Client: The target is N-acetylmuramoyl-L-alanine amidase from Rhodobacterales: MAPSGYRHPDAIWRASPNINDRRHGGGPDMVIVHHTAMASAEAALDRLCDTDPPEGLPPVSCHYLISETGGLWQMVDEKDRAWHAGLGAWGDVKEVNSRSVGIELANTACHPYPEPQMAVLEDLLSGILSRWSIPPERVIGHSDMAPHRKSDPGARFDWRRLAWRGLAIWPEAGTHEGEDEAGFAANLERIGYRAPEVADAQALLLWAFRLRFRPWAAEERGALDAEDCRIAADIARRYPAKNGGSAAG

The starting minibinder is: MFEVYKKVKEKFGRDDVEVKLYPVPKYEFTWLIVKKGGRTLYIDLNEFLLHFLNAAISYVEKMVKEFLESQ

A model of the two together, with the target as the first chain:
């Protein structure tokens, strides 16, 4: 059954023609948070709606854009596939565009995300998660699904704030476990991370994990430690990725 | 970036395959461009985590190989 459309009543509608049908034939069950890394929201909107971008840039799109002052645009109906994720994976999902709603935060990520931007994001996420019955563990960063090539929304994005409102997840405090590289890798796989087929893939995964769950440690780029292992074990236990063919319990 | 370009040019560059590094200062990114015949592959090097250089090279080489083989 085809998913029902949604146009946000408080968003400025700016249609992007860079859309198609979701390839699985259903609605989204994930949200991907991006940052634009561009100087202005207007420039980002132009790019996301451009069907003939210059100099070999591919056409792209996203469902929503939120400016630093809290302006909200919708470019793609929630029922439609936007072209925002690119190659990557999360859990058993390899075609992420079809399974997701994309949200672009107009921000260079050289500073924290301003209060008006975060407030609009929280309200928007609340509606999206309710409409599509998306659990908070399926709200992820672009870097989580594409750790080999993306760093957004970056270490300055406040995942804890979202988690406090039930819109994302965050680790609980606890005692340390010993360092265990094989256990850490297994837990990241349970969470939803997938190793890209590139050199040094495990270092990339550690960095992506830290951007999401230990942002204070991501800038230091230190070796795997007991706190990484403890956090990965906590998240894997409480929020394992769900596979379409099996219930985990 | 120059290390990624140099590796790609060493491995794939030849008379019928052009490999170029093309900075786009206005938008603050750099293309790696691979041309064969009338086909052009554009790779945005600013989308790669260059402090993980081996991973970046590995991935870019895979993209170029697939482009050259796809015809």
């Amino acid at each position: 059954m085809a998913p029902s459309g949604y146009r946000h009543p408080d968003a400025i509608w700016r249609a992007s023609p860079n859309i198609n049908d979701r390839r699985h034939g259903g609605g989204p069950d994930m949200v991907i948070v991006h940052h634009t890394a561009m100087a202005s929201a207007e420039a980002a909107l132009d790019r996301l709606c451009d069907t003939d971008p210059p100099e070999g840039l591919p056409p792209v799109s996203c469902h929503y854009l939120i400016s630093e002052t809290g302006g909200l645009w919708q470019m793609v109906d929630e029922k439609d596939r936007a072209w925002h994720a690119g190659l990557g994976a999360w859990g058993d999902v390899k075609e992420v565009n079809s399974r997701s709603v994309g949200i672009e935060l107009a921000n260079t990520a050289c500073h924290p995300y301003p209060e008006p931007q975060m407030a609009v994001l929280e309200d928007l996420l609340s509606g999206i998660l309710s409409r599509w019955s998306i659990p908070p563990e399926r709200v992820i960063g672009h870097s989580d699904m594409a750790p080999h090539r993306k760093s957004d929304p970056g270490a300055r994005f406040d995942w804890r704030r979202l988690a406090w409102r039930g819109l994302a997840i965050w680790p609980e405090a606890g005692t340390h476990e010993g360092e265990d590289e094989a256990g850490f890798a297994a837990n990241l796989e349970r969470i939803g991370y997938r190793a890209p087929e590139v050199a040094d893939a495990q270092a990339l995964l550690l960095w992506a994990f830290r951007l999401r769950f230990r942002p204070w440690a991501a800038e230091e780029r230190g070796a795997l430690d007991a706190e990484d292992c403890r956090i990965a074990a906590d998240i894997a236990r409480r929020y394992p990725a769900k596979n379409g063919g099996s219930a985990a319990g | 970036m120059f290390e990624v370009y140099k590796k790609v040019k060493e491995k794939f560059g030849r008379d019928d395959v052009e490999v170029k590094l093309y900075p786009v200062p206005k938008y603050e990114f750099t293309w790696l461009i691979v041309k064969k015949g009338g086909r052009t592959l554009y790779i945005d090097l600013n989308e790669f985590l260059l402090h993980f250089l081996n991973a970046a090279i590995s991935y870019v080489e895979k993209m170029v190989k697939e482009f050259l083989e796809s015809q």

Consultant: All structures and outcomes here are computed predictions, with no experiment to confirm them.

Client: What does F52W do in the binder's loop?

Consultant: F52 rests against A203, L204 and W207 on a target helix. With tryptophan, predicted affinity is about unchanged, so the start remains the parent. W52 only grazes W207, while binder Y27 and E28 reach target M38. Contacts gained elsewhere may offset a poorer fit of the larger ring.

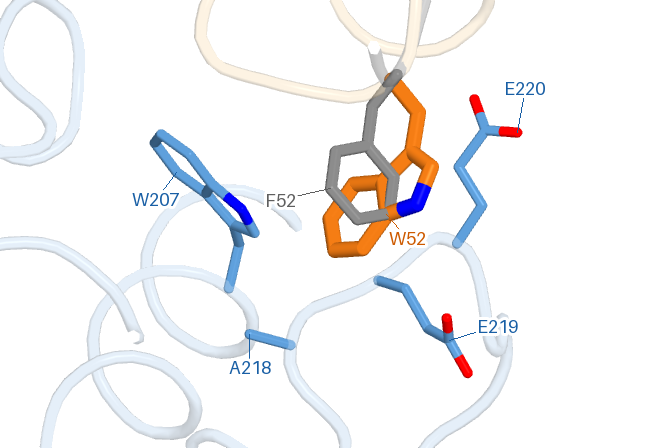
F52W near target W207, with the old binder laid onto the new pose, the old side chain gray, the new one orange and target residues blue. The close-ups each come from a single predicted structure, whose polar contacts are dashed; the text follows the consensus of the predictions, so the two can differ.

Client: And a leucine there, F52L?

Consultant: This replaces the ring lying against that same helix, and the design ranks lower. Its pose is too uncertain to read contacts from, but leucine may cover the hydrophobic patch less well than an aromatic ring.

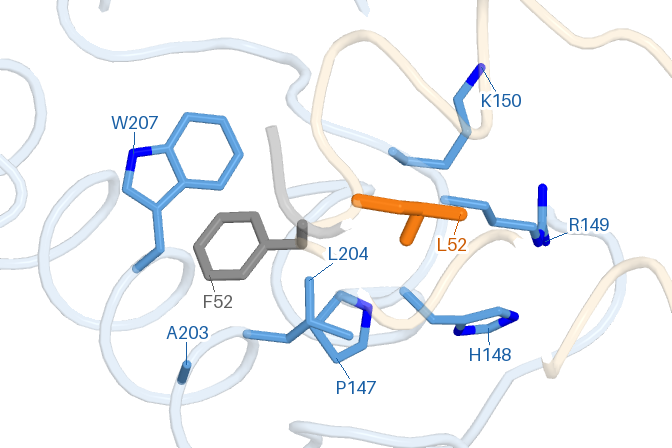
F52L laid onto the parent's pose, near target A203, L204 and W207.

Client: What about Y42Q with F52V?

Consultant: Y42, on the binder's third strand, touches target E55 and G56, while F52 meets the helical patch. Predicted affinity falls. No reliable pose emerges, and although losing two rings plausibly reduces the buried surface, their effects cannot be separated.

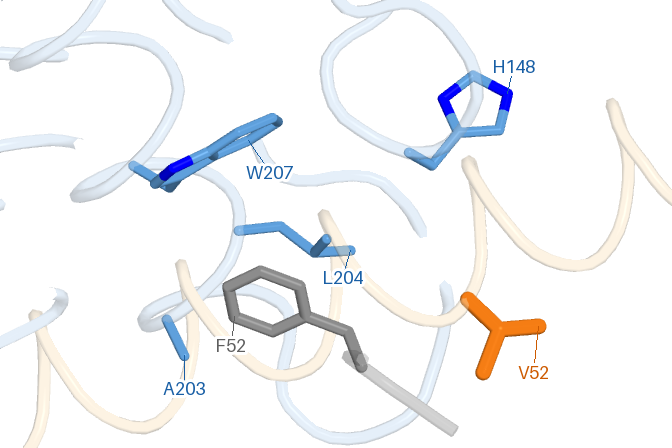
F52V laid onto the parent's pose, beside target H148, A203, L204 and W207.

Client: Suppose F52W comes with L49Q.

Consultant: L49 shares the binder loop with F52 and lightly brushes target H148 and L204, at the edge of F52's patch. The design scores level with the parent and is set aside. The pose shifts: Q49 has no steady partner, W52 lies against target W207, and binder Y22 and Y27 gain contacts that may compensate.

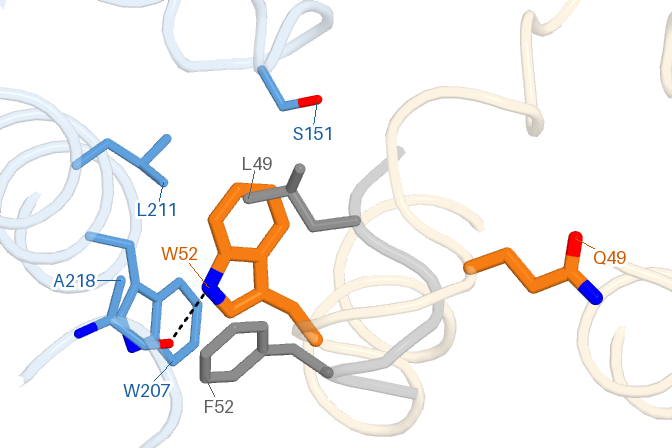
F52W and L49Q near target S151, W207 and L211, with the old binder laid onto the new pose.

Client: How does N54P fare in the binder's second helix?

Consultant: N54 makes only glancing contact with target A199 and D200. The ranking hardly moves, and the parent stays. Proline restricts the backbone, but the pose is uncertain, so contacts cannot explain why it is tolerated.

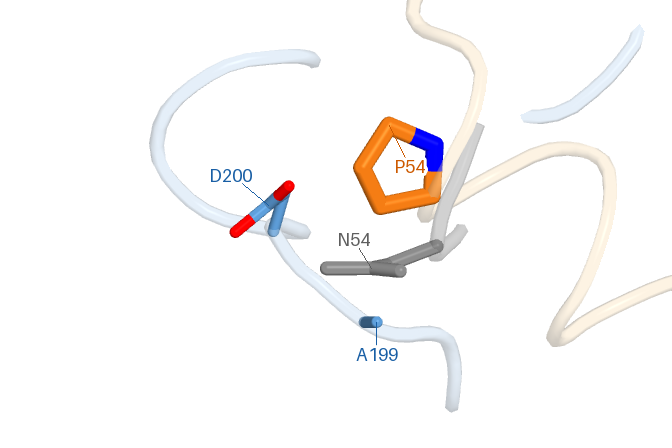
N54P beside target A199 and D200.

Client: What happens with W31S and H51E?

Consultant: W31, on the binder's second strand, hydrogen-bonds to the target's E55 backbone and touches G56 and L57. Binder loop residue H51 meets target W207 and R221, bonding to the latter through its backbone. Predicted affinity holds about steady, and neither mutation is kept. S31 bonds to the G56 backbone, E51 still touches R221, and new contacts from binder Y22, V24 and Y27 may make up for the missing rings.

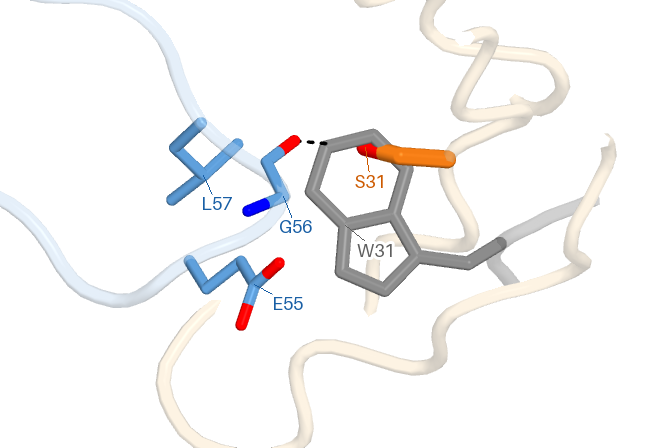
W31S beside target E55, G56 and L57.

Client: And Y42I together with K62Q?

Consultant: Y42 lies against target E55 and G56, and K62, in the binder's second helix, forms a salt bridge with target E197. This is a predicted loss, with no dependable pose. Removing the ring, the charge or both could be responsible.

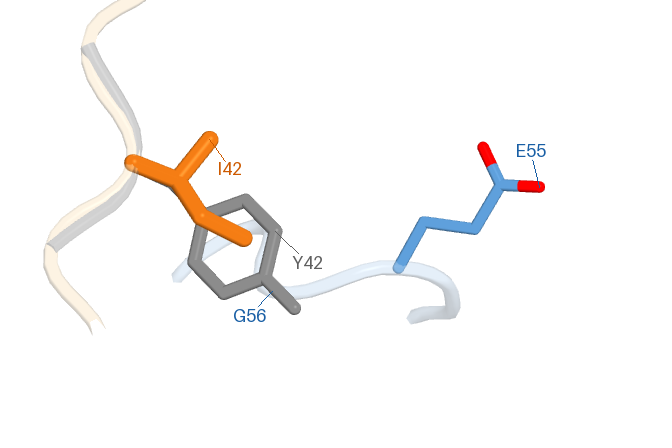
Y42I laid onto the parent's pose, near target E55 and G56.

Client: What does adding a hydroxyl through F48Y do?

Consultant: F48, in the binder's loop, has no consistent target partner in this parent. The design ranks about the same, so phenylalanine stays. The binder's placement is unsure, leaving no evidence that the hydroxyl finds a partner.

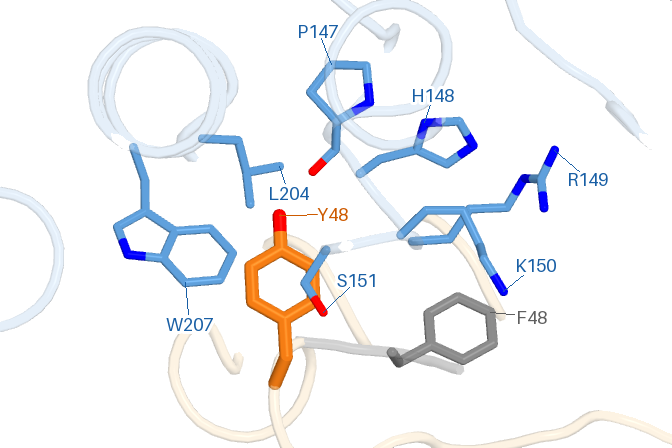
F48Y laid onto the parent's pose, near target H148, R149, L204 and W207.

Client: How about F29E and W31Y, both on the second strand?

Consultant: Both old rings lean on target L57, and W31 also touches G56 and bonds to the E55 backbone. Predicted affinity rises sharply, and this design becomes the parent. E29 forms a salt bridge with target R47, while Y31 hydrogen-bonds to the same arginine and keeps the L57 contact. Elsewhere, binder K20 and Y22 engage target E55, and binder Y27 meets target D46. Giving the positively charged R47 two polar partners is a plausible reason, though neither mutation can be credited alone.

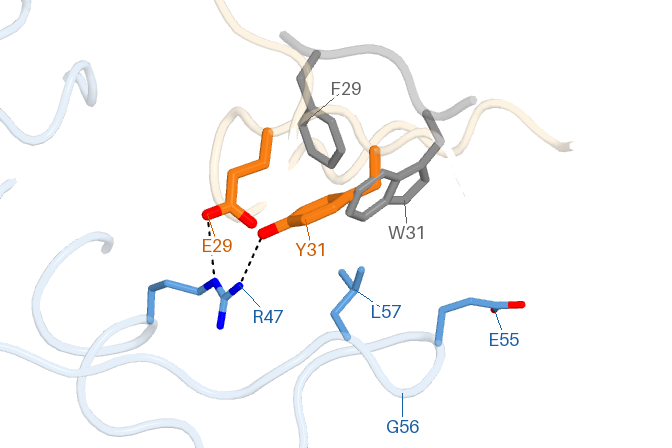
W31Y and F29E with target R47, E55, G56 and L57.

Client: From that parent, what do I33V and Y42R do?

Consultant: I33, on the second strand, just skims target E55. Y42 now bonds to the backbone of target E55 and G56 and lies along G56, L57 and P58. The design scores far below the parent. V33 has no stable contact, and R42 lacks the G56 bond and the P58 contact. Binder K20 also loses its salt bridge to E55. A flexible arginine probably fits this loop less well than a flat ring, though I33V may contribute.

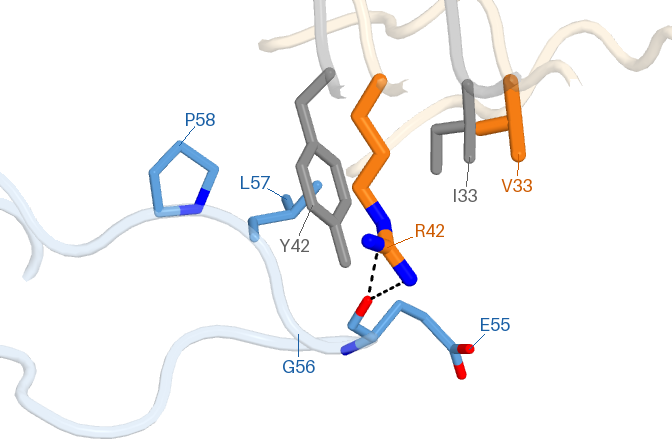
Y42R and I33V beside target E55, G56, L57 and P58.

Client: What about Y27F with H51M?

Consultant: Both sit in binder loops. Y27 touches target D46 and R47 and hydrogen-bonds to D50, while H51 touches target W207 and bonds to R221. The result is a large predicted loss. F27 keeps the packing but has no hydroxyl for D50, and M51 scarcely reaches either partner. Binder N46 and F48 lose contacts too. Hydrogen bonds seem to matter at one or both sites.

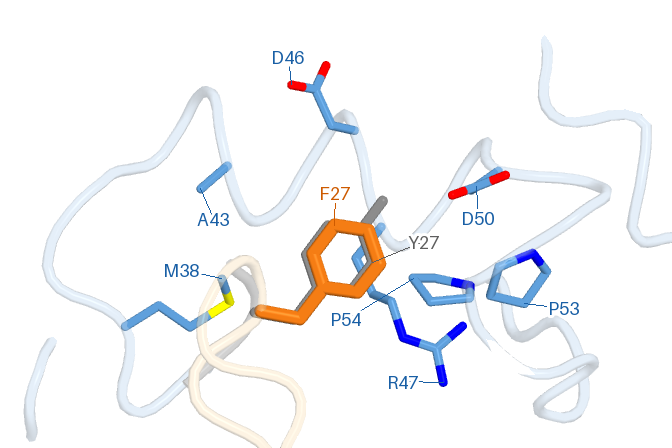
Y27F with target D46, R47, D50 and P54.

Client: And K20R combined with K62A?

Consultant: K20, on the binder's first strand, pairs with target E55, and K62 touches target E197. Predicted affinity falls steeply. R20 keeps the salt bridge, A62 loses touch with the target, and binder N46 and F48 let go of target R149 and L204, respectively. These changes do not clearly explain so large a drop.

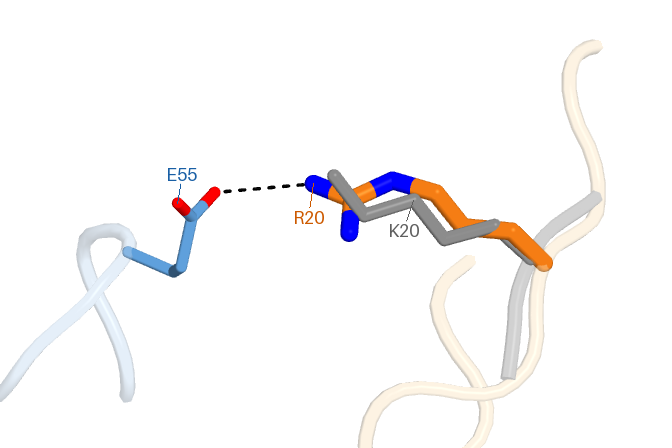
K20R beside target E55.

Client: What does Y42S do by itself?

Consultant: Y42 spans the target loop from E55 to P58, combining packing with bonds to the backbone. The design ranks lower. S42 retains only the bond to G56. Since serine also offers a hydroxyl, this lone mutation suggests that the ring's reach and surface matter.

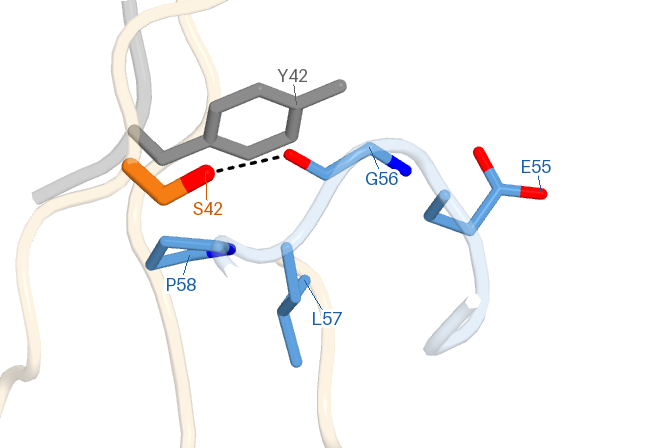
Y42S with target E55, G56, L57 and P58.

Client: How does L49P fare in the loop?

Consultant: L49 has no lasting target contact in this parent. Proline brings a predicted gain and is carried forward. P49 nestles among target H148, R149, L204 and W207. Binder D44 gains a salt bridge to target K150, and binder E47 a hydrogen bond to target H35, although binder N46 and F48 give up some contacts. Proline's rigidity may hold the loop in a shape that suits this surface.

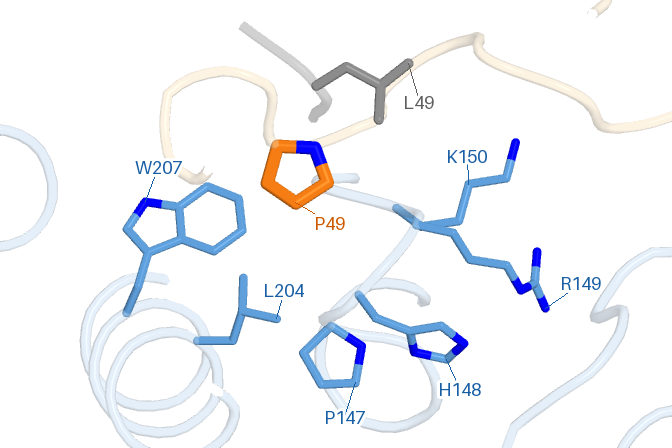
L49P among target H148, R149, L204 and W207.

Client: What about K35Q on the second strand?

Consultant: K35 forms a salt bridge with target E55. The design scores below the parent. Q35 finds no steady partner, and binder K62 and M63 lose contact with target E197 and L87. Glutamine is polar but neutral, so the positive charge is probably what suits this spot.

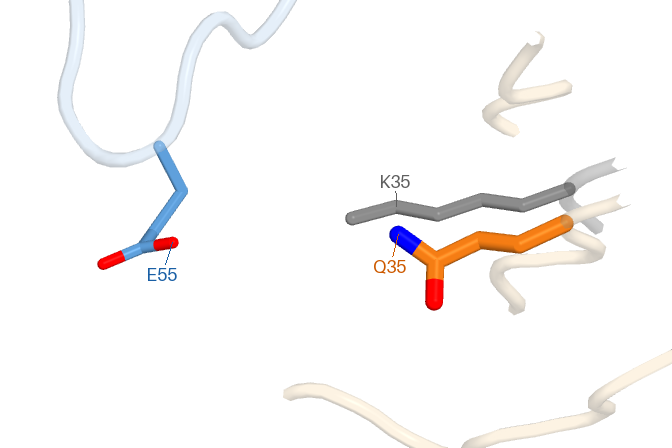
K35Q beside target E55.

Client: And F48M, next to the proline?

Consultant: F48 now rests against target R149. Predicted affinity rises, making this the new parent. M48 keeps that contact and adds a backbone-to-backbone hydrogen bond with R149. Binder V24 reaches target P54, and the backbone of binder H51 bonds to target R221, though binder K62 and M63 lose their contacts here too. A flexible side chain may let the loop settle closer.

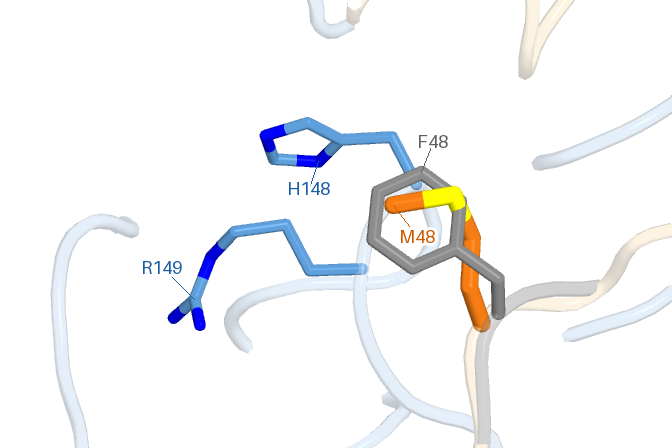
F48M with target H148 and R149.

Client: What happens with E29W and E47V?

Consultant: Binder E29 pairs with target R47. Binder E47, in the loop, hydrogen-bonds to target H35 and S151 and touches A37 and K150. This design ranks lower. W29 lies against target M38 and R47 and bonds to the T36 backbone, but makes no salt bridge. V47 keeps the K150 contact and its backbone bonds to S151, while losing the side-chain bonds. The missing carboxylates are a likely cause, with each one's share unresolved.

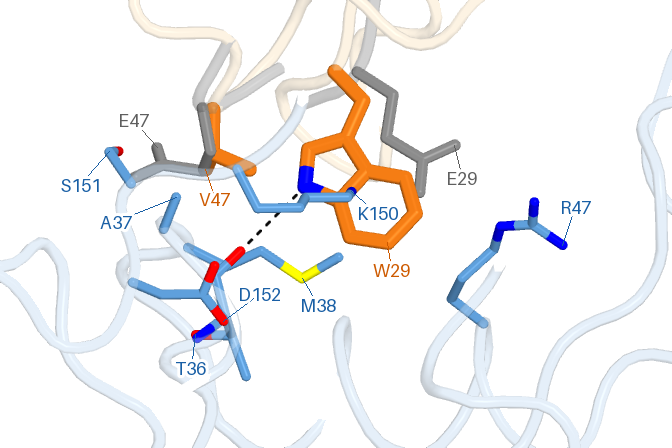
E47V and E29W with target T36, M38, R47, K150 and S151.

Client: What if the acid is shortened, with E29D?

Consultant: E29 reaches target R47 through its salt bridge. Predicted affinity is essentially unchanged, so the parent stays. D29 makes no steady contact, while binder Y27 picks up target M38. Either that compensates, or the salt bridge contributes less than its appearance suggests.

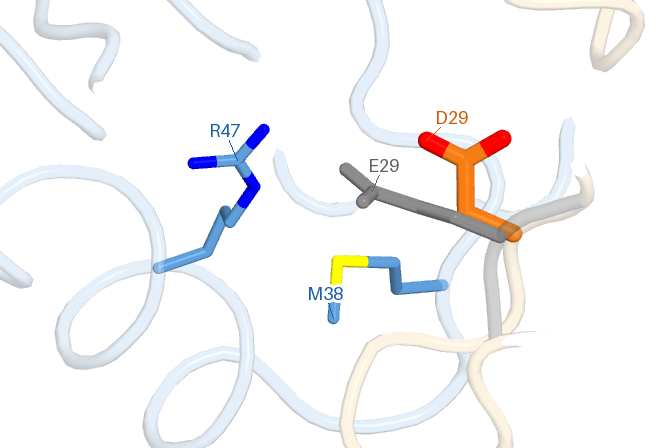
E29D near target M38 and R47.

Client: Which design comes out best overall?

Consultant: The one carrying F29E, W31Y, F48M and L49P, which ranks far above the start and has a confidently predicted interface: MFEVYKKVKEKFGRDDVEVKLYPVPKYEETYLIVKKGGRTLYIDLNEMPLHFLNAAISYVEKMVKEFLESQ

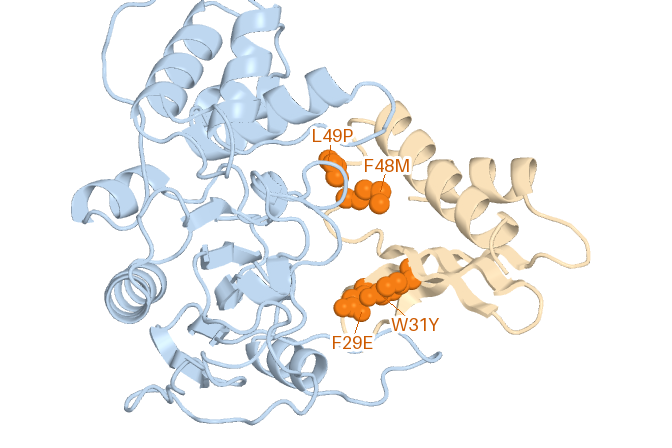
The whole final complex, with the target pale blue, the binder pale orange and the side chains that differ from the start as orange spheres.

Client: So what does this target want from a binder?

Consultant: Along the target's E55 to P58 loop, the predictions favor a tyrosine at binder position 42 and a positive charge at 35, with binder K20 also pairing with E55. Around target R47 and D50, they favor tyrosines at binder positions 27 and 31, which both pack and hydrogen-bond, although that evidence comes from paired mutations. Either acid serves at 29.

In the binder loop, they favor glutamate at 47 for target H35 and S151, methionine at 48 against target R149, and proline at 49. Position 52 prefers an aromatic ring near target W207. Binder H51 and K62 complete the modelled interface at target R221 and E197, but neither is varied alone.

The predictions argue against an aliphatic residue at 52, removing the ring at 42 or neutralizing 35. Less directly, they also disfavor stripping the polar groups from 27 and 51 together or from 29 and 47 together, and combining K20R with K62A.